User: Which surface does this nanobody cover on its target, a DUF1902 domain-containing protein from an unclassified Nitrospira?

Target: MKKPASVTLNVLGVREGETWCAIALEMSLLGYGKTFEKAFEDLQETIIAQVTYAIDHHQTIDHIFIPAEPHYFELHARLKSEALKNRFLNRIQSQQTVYRVGSMRVPRIKASSRPEPQPVS

Starting nanobody: QVQLQESGGGLVQAGGSLRLSCAASGNISSINIMGWYRQAPGKEREFVASIYSAGYKEYADSVKGRFTISRDNAKNTVYLQMNSLKPEDTAVYYCAVTLSSLGGDSDDYDYWGQGTQVTVSS

Folding the sequences together gives this model.
Amino acid sequence: MKKPASVTLNVLGVREGETWCAIALEMSLLGYGKTFEKAFEDLQETIIAQVTYAIDHHQTIDHIFIPAEPHYFELHARLKSEALKNRFLNRIQSQQTVYRVGSMRVPRIKASSRPEPQPVS
Amino acid sequence: QVQLQESGGGLVQAGGSLRLSCAASGNISSINIMGWYRQAPGKEREFVASIYSAGYKEYADSVKGRFTISRDNAKNTVYLQMNSLKPEDTAVYYCAVTLSSLGGDSDDYDYWGQGTQVTVSS
Repeated sequence: MKKPASVTLNVLGVREGETWCAIALEMSLLGYGKTFEKAFEDLQETIIAQVTYAIDHHQTIDHIFIPAEPHYFELHARLKSEALKNRFLNRIQSQQTVYRVGSMRVPRIKASSRPEPQPVS
Repeated sequence: QVQLQESGGGLVQAGGSLRLSCAASGNISSINIMGWYRQAPGKEREFVASIYSAGYKEYADSVKGRFTISRDNAKNTVYLQMNSLKPEDTAVYYCAVTLSSLGGDSDDYDYWGQGTQVTVSS
């Protein structure tokens, strides 16, 4: 079955005080919110906006695709392993008060079909 | 563990409008993508429209300008407003969702509805 092209990202959520931060591990972008769900939404919006802007202005997106610091990858892997183990054992996964793991799909952004604005001289 | 309930299908004359709804219920965390697919008799299921939690929308070329997708994140509900309907739009319409959970790198949606019939007469 065919569906629109998308890219899957690994997401780590970290709560600092009363604010959640969502981190896309494959990118140097963050999202913030009062819940993990809001931080996730904010992160997705930021990614779509940044990539759309770069493509529409014929800019590279290499600077967006800078991996997060290695310790975030290591932490994500440990948390994911624990969560998957709990699912294998049919246990209720404990809701972490400080950390969350997830995955995010983002669309492959296509360049706008409209011409770029012409310079006014 | 997630159930999808479509509604709003029916019979309409060409040029008419219908609004489909799909509510997700059950043990729901966050829904990443909600979408609509359709299948006409003897054809493969095809993409119609999708909407991400951040509001980004995608449409099949055949429905652009005529169909509008929207979602209510608080109600975990997606809508498809179908205007200027054509006989070619006749199909069973399926709701689908992808959750923001720990999952494999799957190309498929996590959950599918049972479908609702849309019939557009000449």

Model: It covers a helix bearing the target's F40, Q44 and I48, a strand running through R105, and the N-terminal tail. Numbering is sequential along each chain, without an antibody scheme. All structures and outcomes here are computed, and none comes from an experiment.

User: The binder's Y52 in CDR2 lies against the target's Q44 and R105 to P107. In CDR3, S100 touches target F40, and the S101 backbone hydrogen-bonds to target S103. Do Y52F, S100W and S101D push affinity up or down?

Model: Up, by a large predicted margin, making this design the current lead. The pose shifts, and W100 spreads across the target's E37, F40, E41, Q44 and M104. D101 hydrogen-bonds to target S103, while F52 keeps only target P107. The broad indole plausibly buries more surface than serine, but the three mutations share the credit.

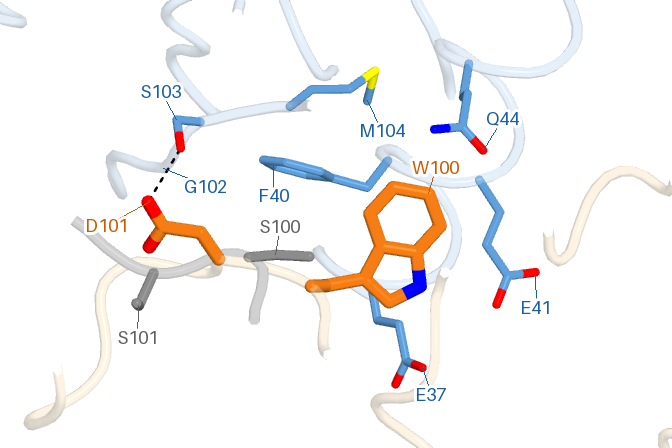
S100W and S101D near target F40, Q44, S103 and M104, with old side chains gray, new ones orange and target residues blue. Here and below, any dashes link polar atoms that lie close in one sampled model; the discussion ignores those that don't recur across predictions.

User: My budget only covers improvements. Do S53G, A54Q and G104S qualify? In CDR2, S53 grazes target E41 and Q44, and A54 rests on target E45; G104 in CDR3 skims target R87 and Q93.

Model: They qualify; predicted binding goes up, and this becomes the current lead. Q54 adds a backbone hydrogen bond to target E45, and F52 gains target I48, while G53 and S104 make only glancing contact. Glycine may help the loop settle against the helix, though its effect isn't isolated.

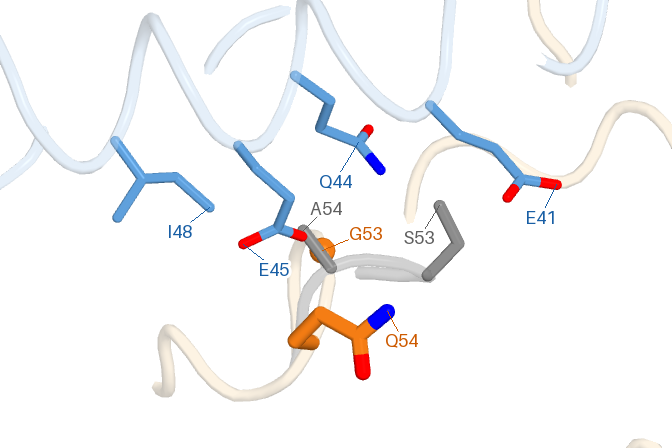
A54Q and S53G beside target E41, Q44, E45 and I48.

User: G53 just brushes the target's Q44, E45 and I48. Will G53Q let the binder engage more strongly?

Model: No, far less strongly in the prediction. Q53 only grazes target E41, and binder Q54 and Y56 lose their hydrogen bonds to target E45 and K110. A long side chain here probably displaces CDR2.

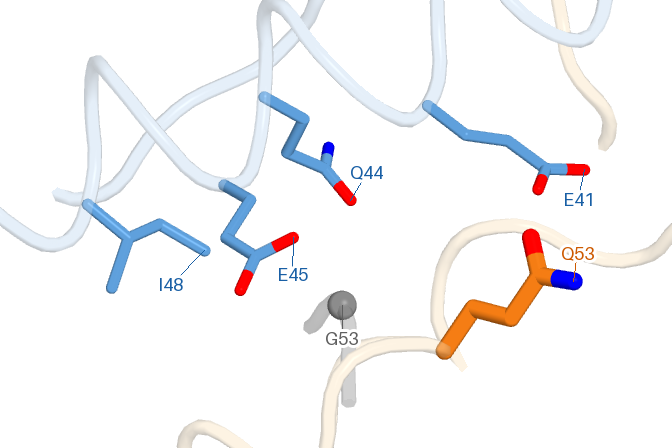
G53Q beside target E41, Q44, E45 and I48.

User: Do S29L, G53N and D105N reduce the binder's hold? S29 in CDR1 skims target E37, G53 sits by the helix, and the D105 backbone in CDR3 hydrogen-bonds to target R87.

Model: Yes, the predicted hold is greatly reduced, and no reliable pose emerges. Crowding at binder position 53 would fit the G53Q result, but either other mutation could contribute.

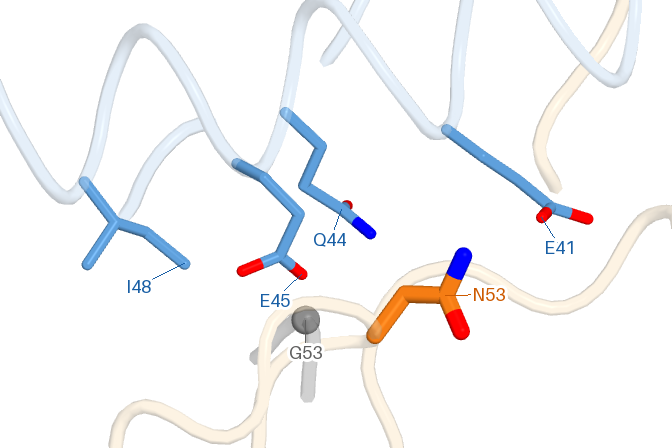
G53N near target Q44, E45 and I48, overlaid on the lead's pose.

User: D101 lies against target S103, bonded backbone to backbone. Which way does D101F move affinity?

Model: Neither direction, by prediction, so the current lead stays. The pose shifts and F101 reaches target T8, while the backbone bond survives. That bond needs no particular side chain, which may explain the tolerance.

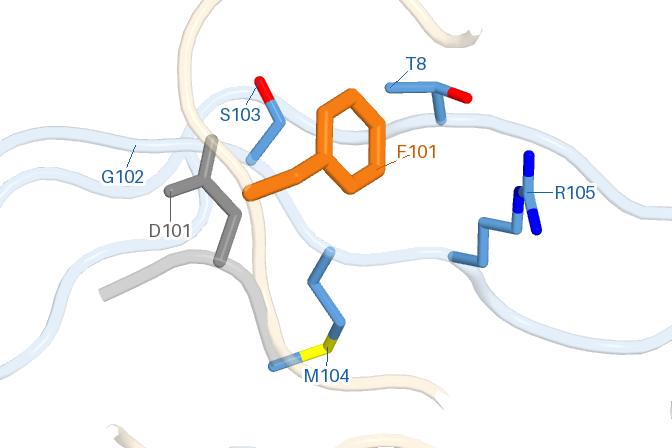
D101F with target T8, G102 and S103.

User: N32 in CDR1 hydrogen-bonds to target Q44 and the R105 backbone. Y56 in CDR2 covers target I48, P107 and I109 and bonds to the K110 backbone, while G103 in CDR3 pairs with target V101. Do N32S, Y56F and G103T earn a place in my budget?

Model: They don't; predicted binding drops steeply, leaving no trustworthy pose. Serine shortens the reach, phenylalanine lacks the hydroxyl, and threonine restricts the backbone. Any of these could be responsible.

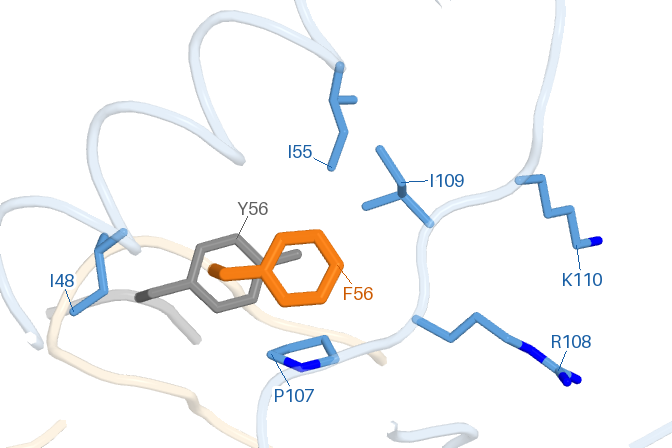
Y56F near target I48, P107, I109 and K110.

User: Will N32D alone, at that bridge between target Q44 and R105, strengthen engagement?

Model: No, it is predicted to be much weaker, with no dependable pose. Aspartate matches asparagine in size but cannot donate a side-chain hydrogen bond, which the target's R105 carbonyl probably needs.

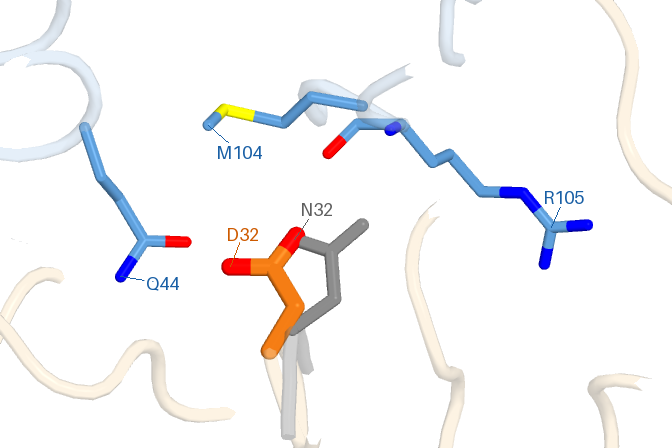
N32D near target Q44, M104 and R105, overlaid on the lead's pose.

User: F52 now nestles among target Q44, I48, M104, V106 and P107. Binder E58 forms a salt bridge with target K110, and D105 bonds to target R87. Do F52Y, E58L and D105F loosen the hold?

Model: Yes, the modelled hold is far looser, and the pose is uncertain. Removing two acids near basic target residues may hurt. Tyrosine at 52 was accommodated in the starting design, so it can't simply take the blame.

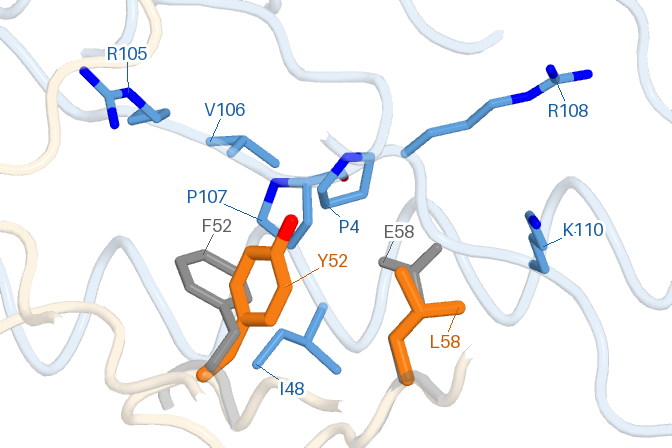
F52Y and E58L near target I48, P107 and K110, overlaid on the lead's pose.

User: S29 hardly reaches target E37. Does S29A send affinity up or down?

Model: Neither, it seems; predicted affinity is about level, and the mutation isn't kept. Alanine makes the same faint contact, suggesting the hydroxyl contributes little.

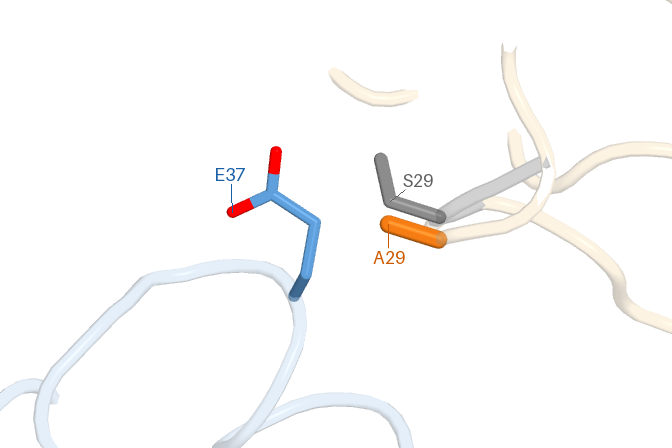
S29A beside target E37.

User: Are F52L, D101R and L102I worth paying for? F52 fills its hydrophobic patch, D101 pairs with target S103, and L102 in CDR3 leans on target F36, E37 and F40.

Model: They aren't; computed binding falls sharply, without a credible pose. Losing the ring, reversing a charge or branching nearer the backbone could each disturb the fit.

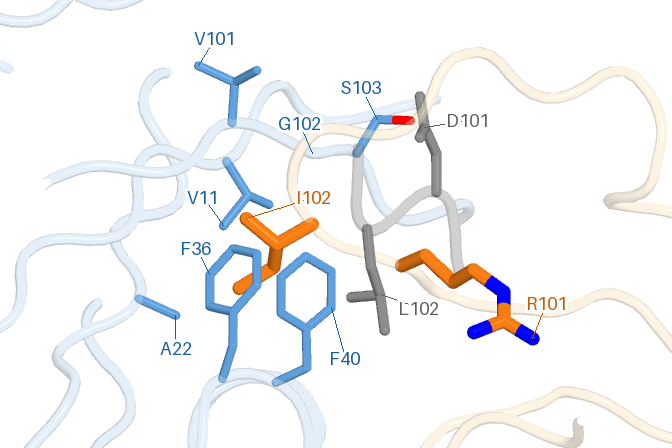
L102I and D101R near target F36, F40 and S103, overlaid on the lead's pose.

User: With N32 linking target Q44 and R105, will N32L give stronger engagement?

Model: No, much weaker engagement is expected, and the binder finds no convincing placement. Leucine has a similar shape but no polar side-chain atoms, again pointing to a need for the amide.

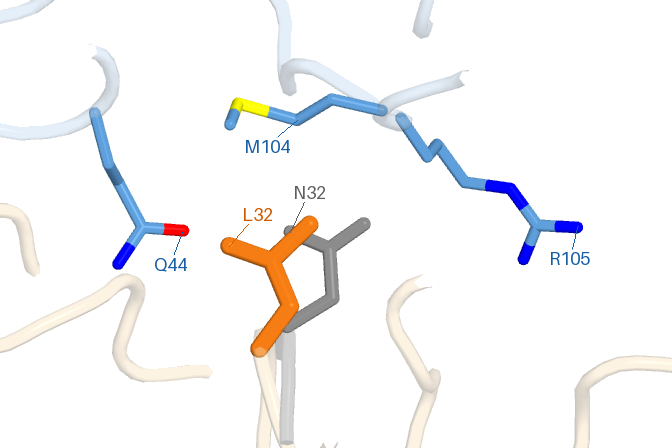
N32L near target Q44, M104 and R105, overlaid on the lead's pose.

User: I33 in CDR1 touches target R105, F52 covers target I48 and P107, and W100 spans target F40, Q44 and M104. Do I33A, F52N and W100G weaken the hold?

Model: Yes, severely in the prediction, and no pose is well supported. All three remove hydrophobic bulk, a likely cause, though their shares can't be separated.

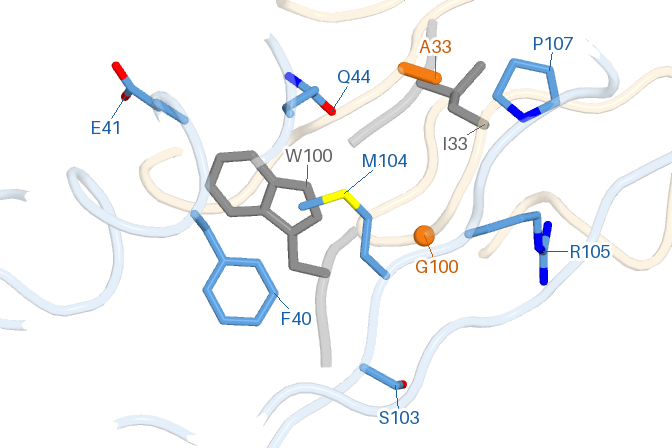
W100G and I33A near target F40, Q44 and R105, overlaid on the lead's pose.

User: What about F52T by itself, where the ring meets target I48, M104, V106 and P107: up or down?

Model: Far down, as modelled, with the pose left unresolved. Threonine is probably too small and polar to cover that greasy patch.

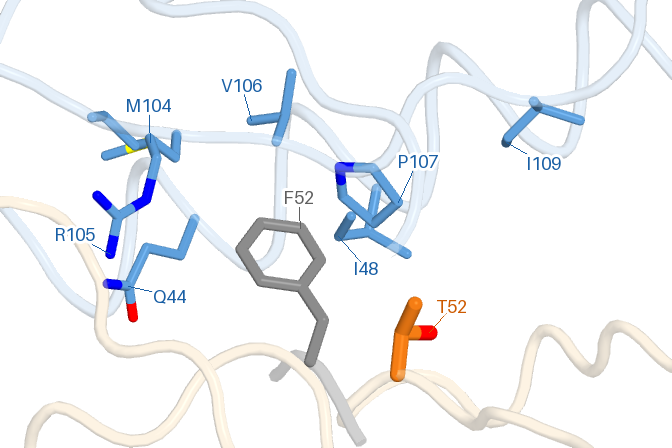
F52T with target I48, M104, V106 and P107.

User: The Q54 backbone bonds to target E45, D101 pairs with target S103, and L102 contacts target F36 and F40. Do Q54Y, D101Q and L102S qualify for my budget?

Model: They don't; predicted binding is much poorer and yields no reliable pose. Since binder position 101 tolerates phenylalanine, I suspect the lost leucine packing or the bulky tyrosine, but neither is tested alone.

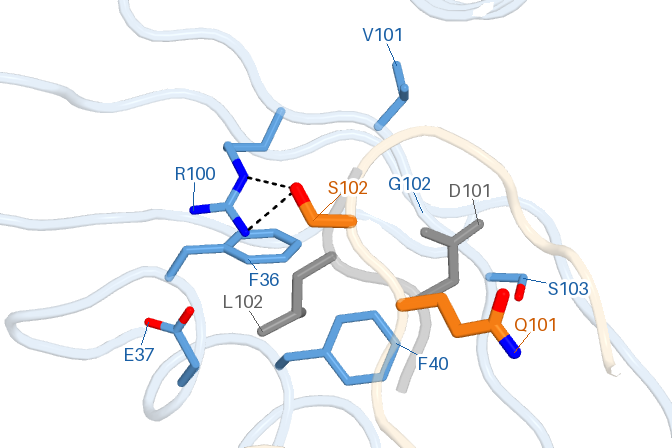
L102S and D101Q near target F36, F40 and S103.

User: T98 in CDR3 touches and hydrogen-bonds to target R105. Will T98D let the binder engage more strongly?

Model: Yes, more strongly by prediction, and it becomes the current lead. D98 forms salt bridges with the target's K3 and R105, so charge pairing is the likely reason. The pose shifts too, bringing the backbones of binder I31 and N32 into hydrogen bonds with target Q44.

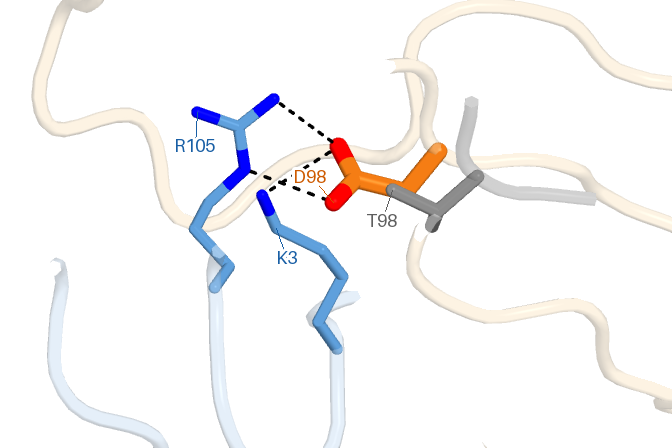
T98D with target K3 and R105.

User: In this pose, N32 also lies against target M104 and still bonds to the R105 backbone. Does N32L reduce the hold here?

Model: Yes, the predicted hold is greatly reduced, again with no trustworthy pose. The new salt bridges apparently cannot make up for the missing amide.

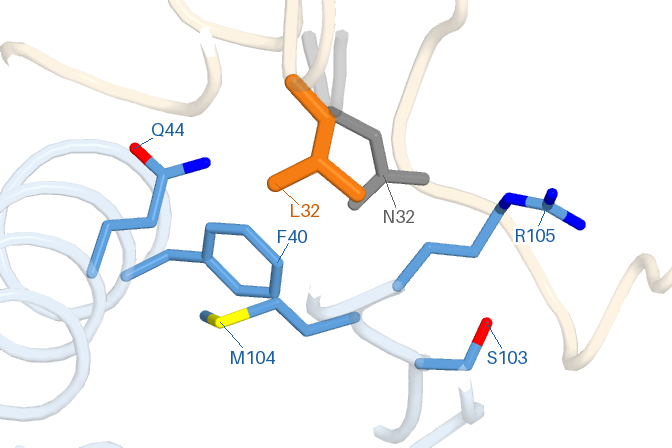
N32L near target Q44, M104 and R105.

User: Which design is best overall, and what does this target want?

Model: The best carries Y52F, S53G, A54Q, T98D, S100W, S101D and G104S. It is predicted to bind far better than the start, with a confidently modelled interface.

Final nanobody: QVQLQESGGGLVQAGGSLRLSCAASGNISSINIMGWYRQAPGKEREFVASIFGQGYKEYADSVKGRFTISRDNAKNTVYLQMNSLKPEDTAVYYCAVDLWDLGSDSDDYDYWGQGTQVTVSS

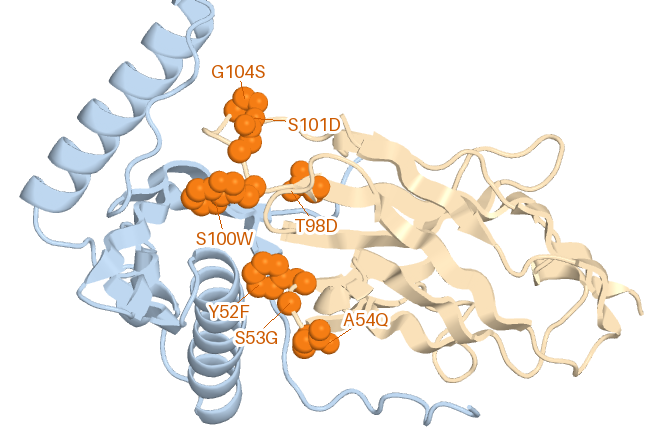
The final complex, with the target pale blue, the binder pale orange and side chains differing from the start as orange spheres.

The predictions favor asparagine at binder position 32, bonding to the target's R105 backbone, and an aromatic ring at 52, over target I48, M104, V106 and P107. They favor glycine at 53, beside the helix, and aspartate at 98, between target K3 and R105.

With less direct evidence, they also favor keeping three bulky binder residues. Y56 covers target I48 and I109; in the final pose, W100 lies on target V11, F36 and F40, and L102 on target A83, L84 and V101.

Binder position 29 tolerates alanine, and 101 tolerates phenylalanine while keeping its backbone bond to target S103. The changes to avoid, on these predictions, are an acid or a hydrophobe at 32, a small polar residue at 52, and a long side chain at 53.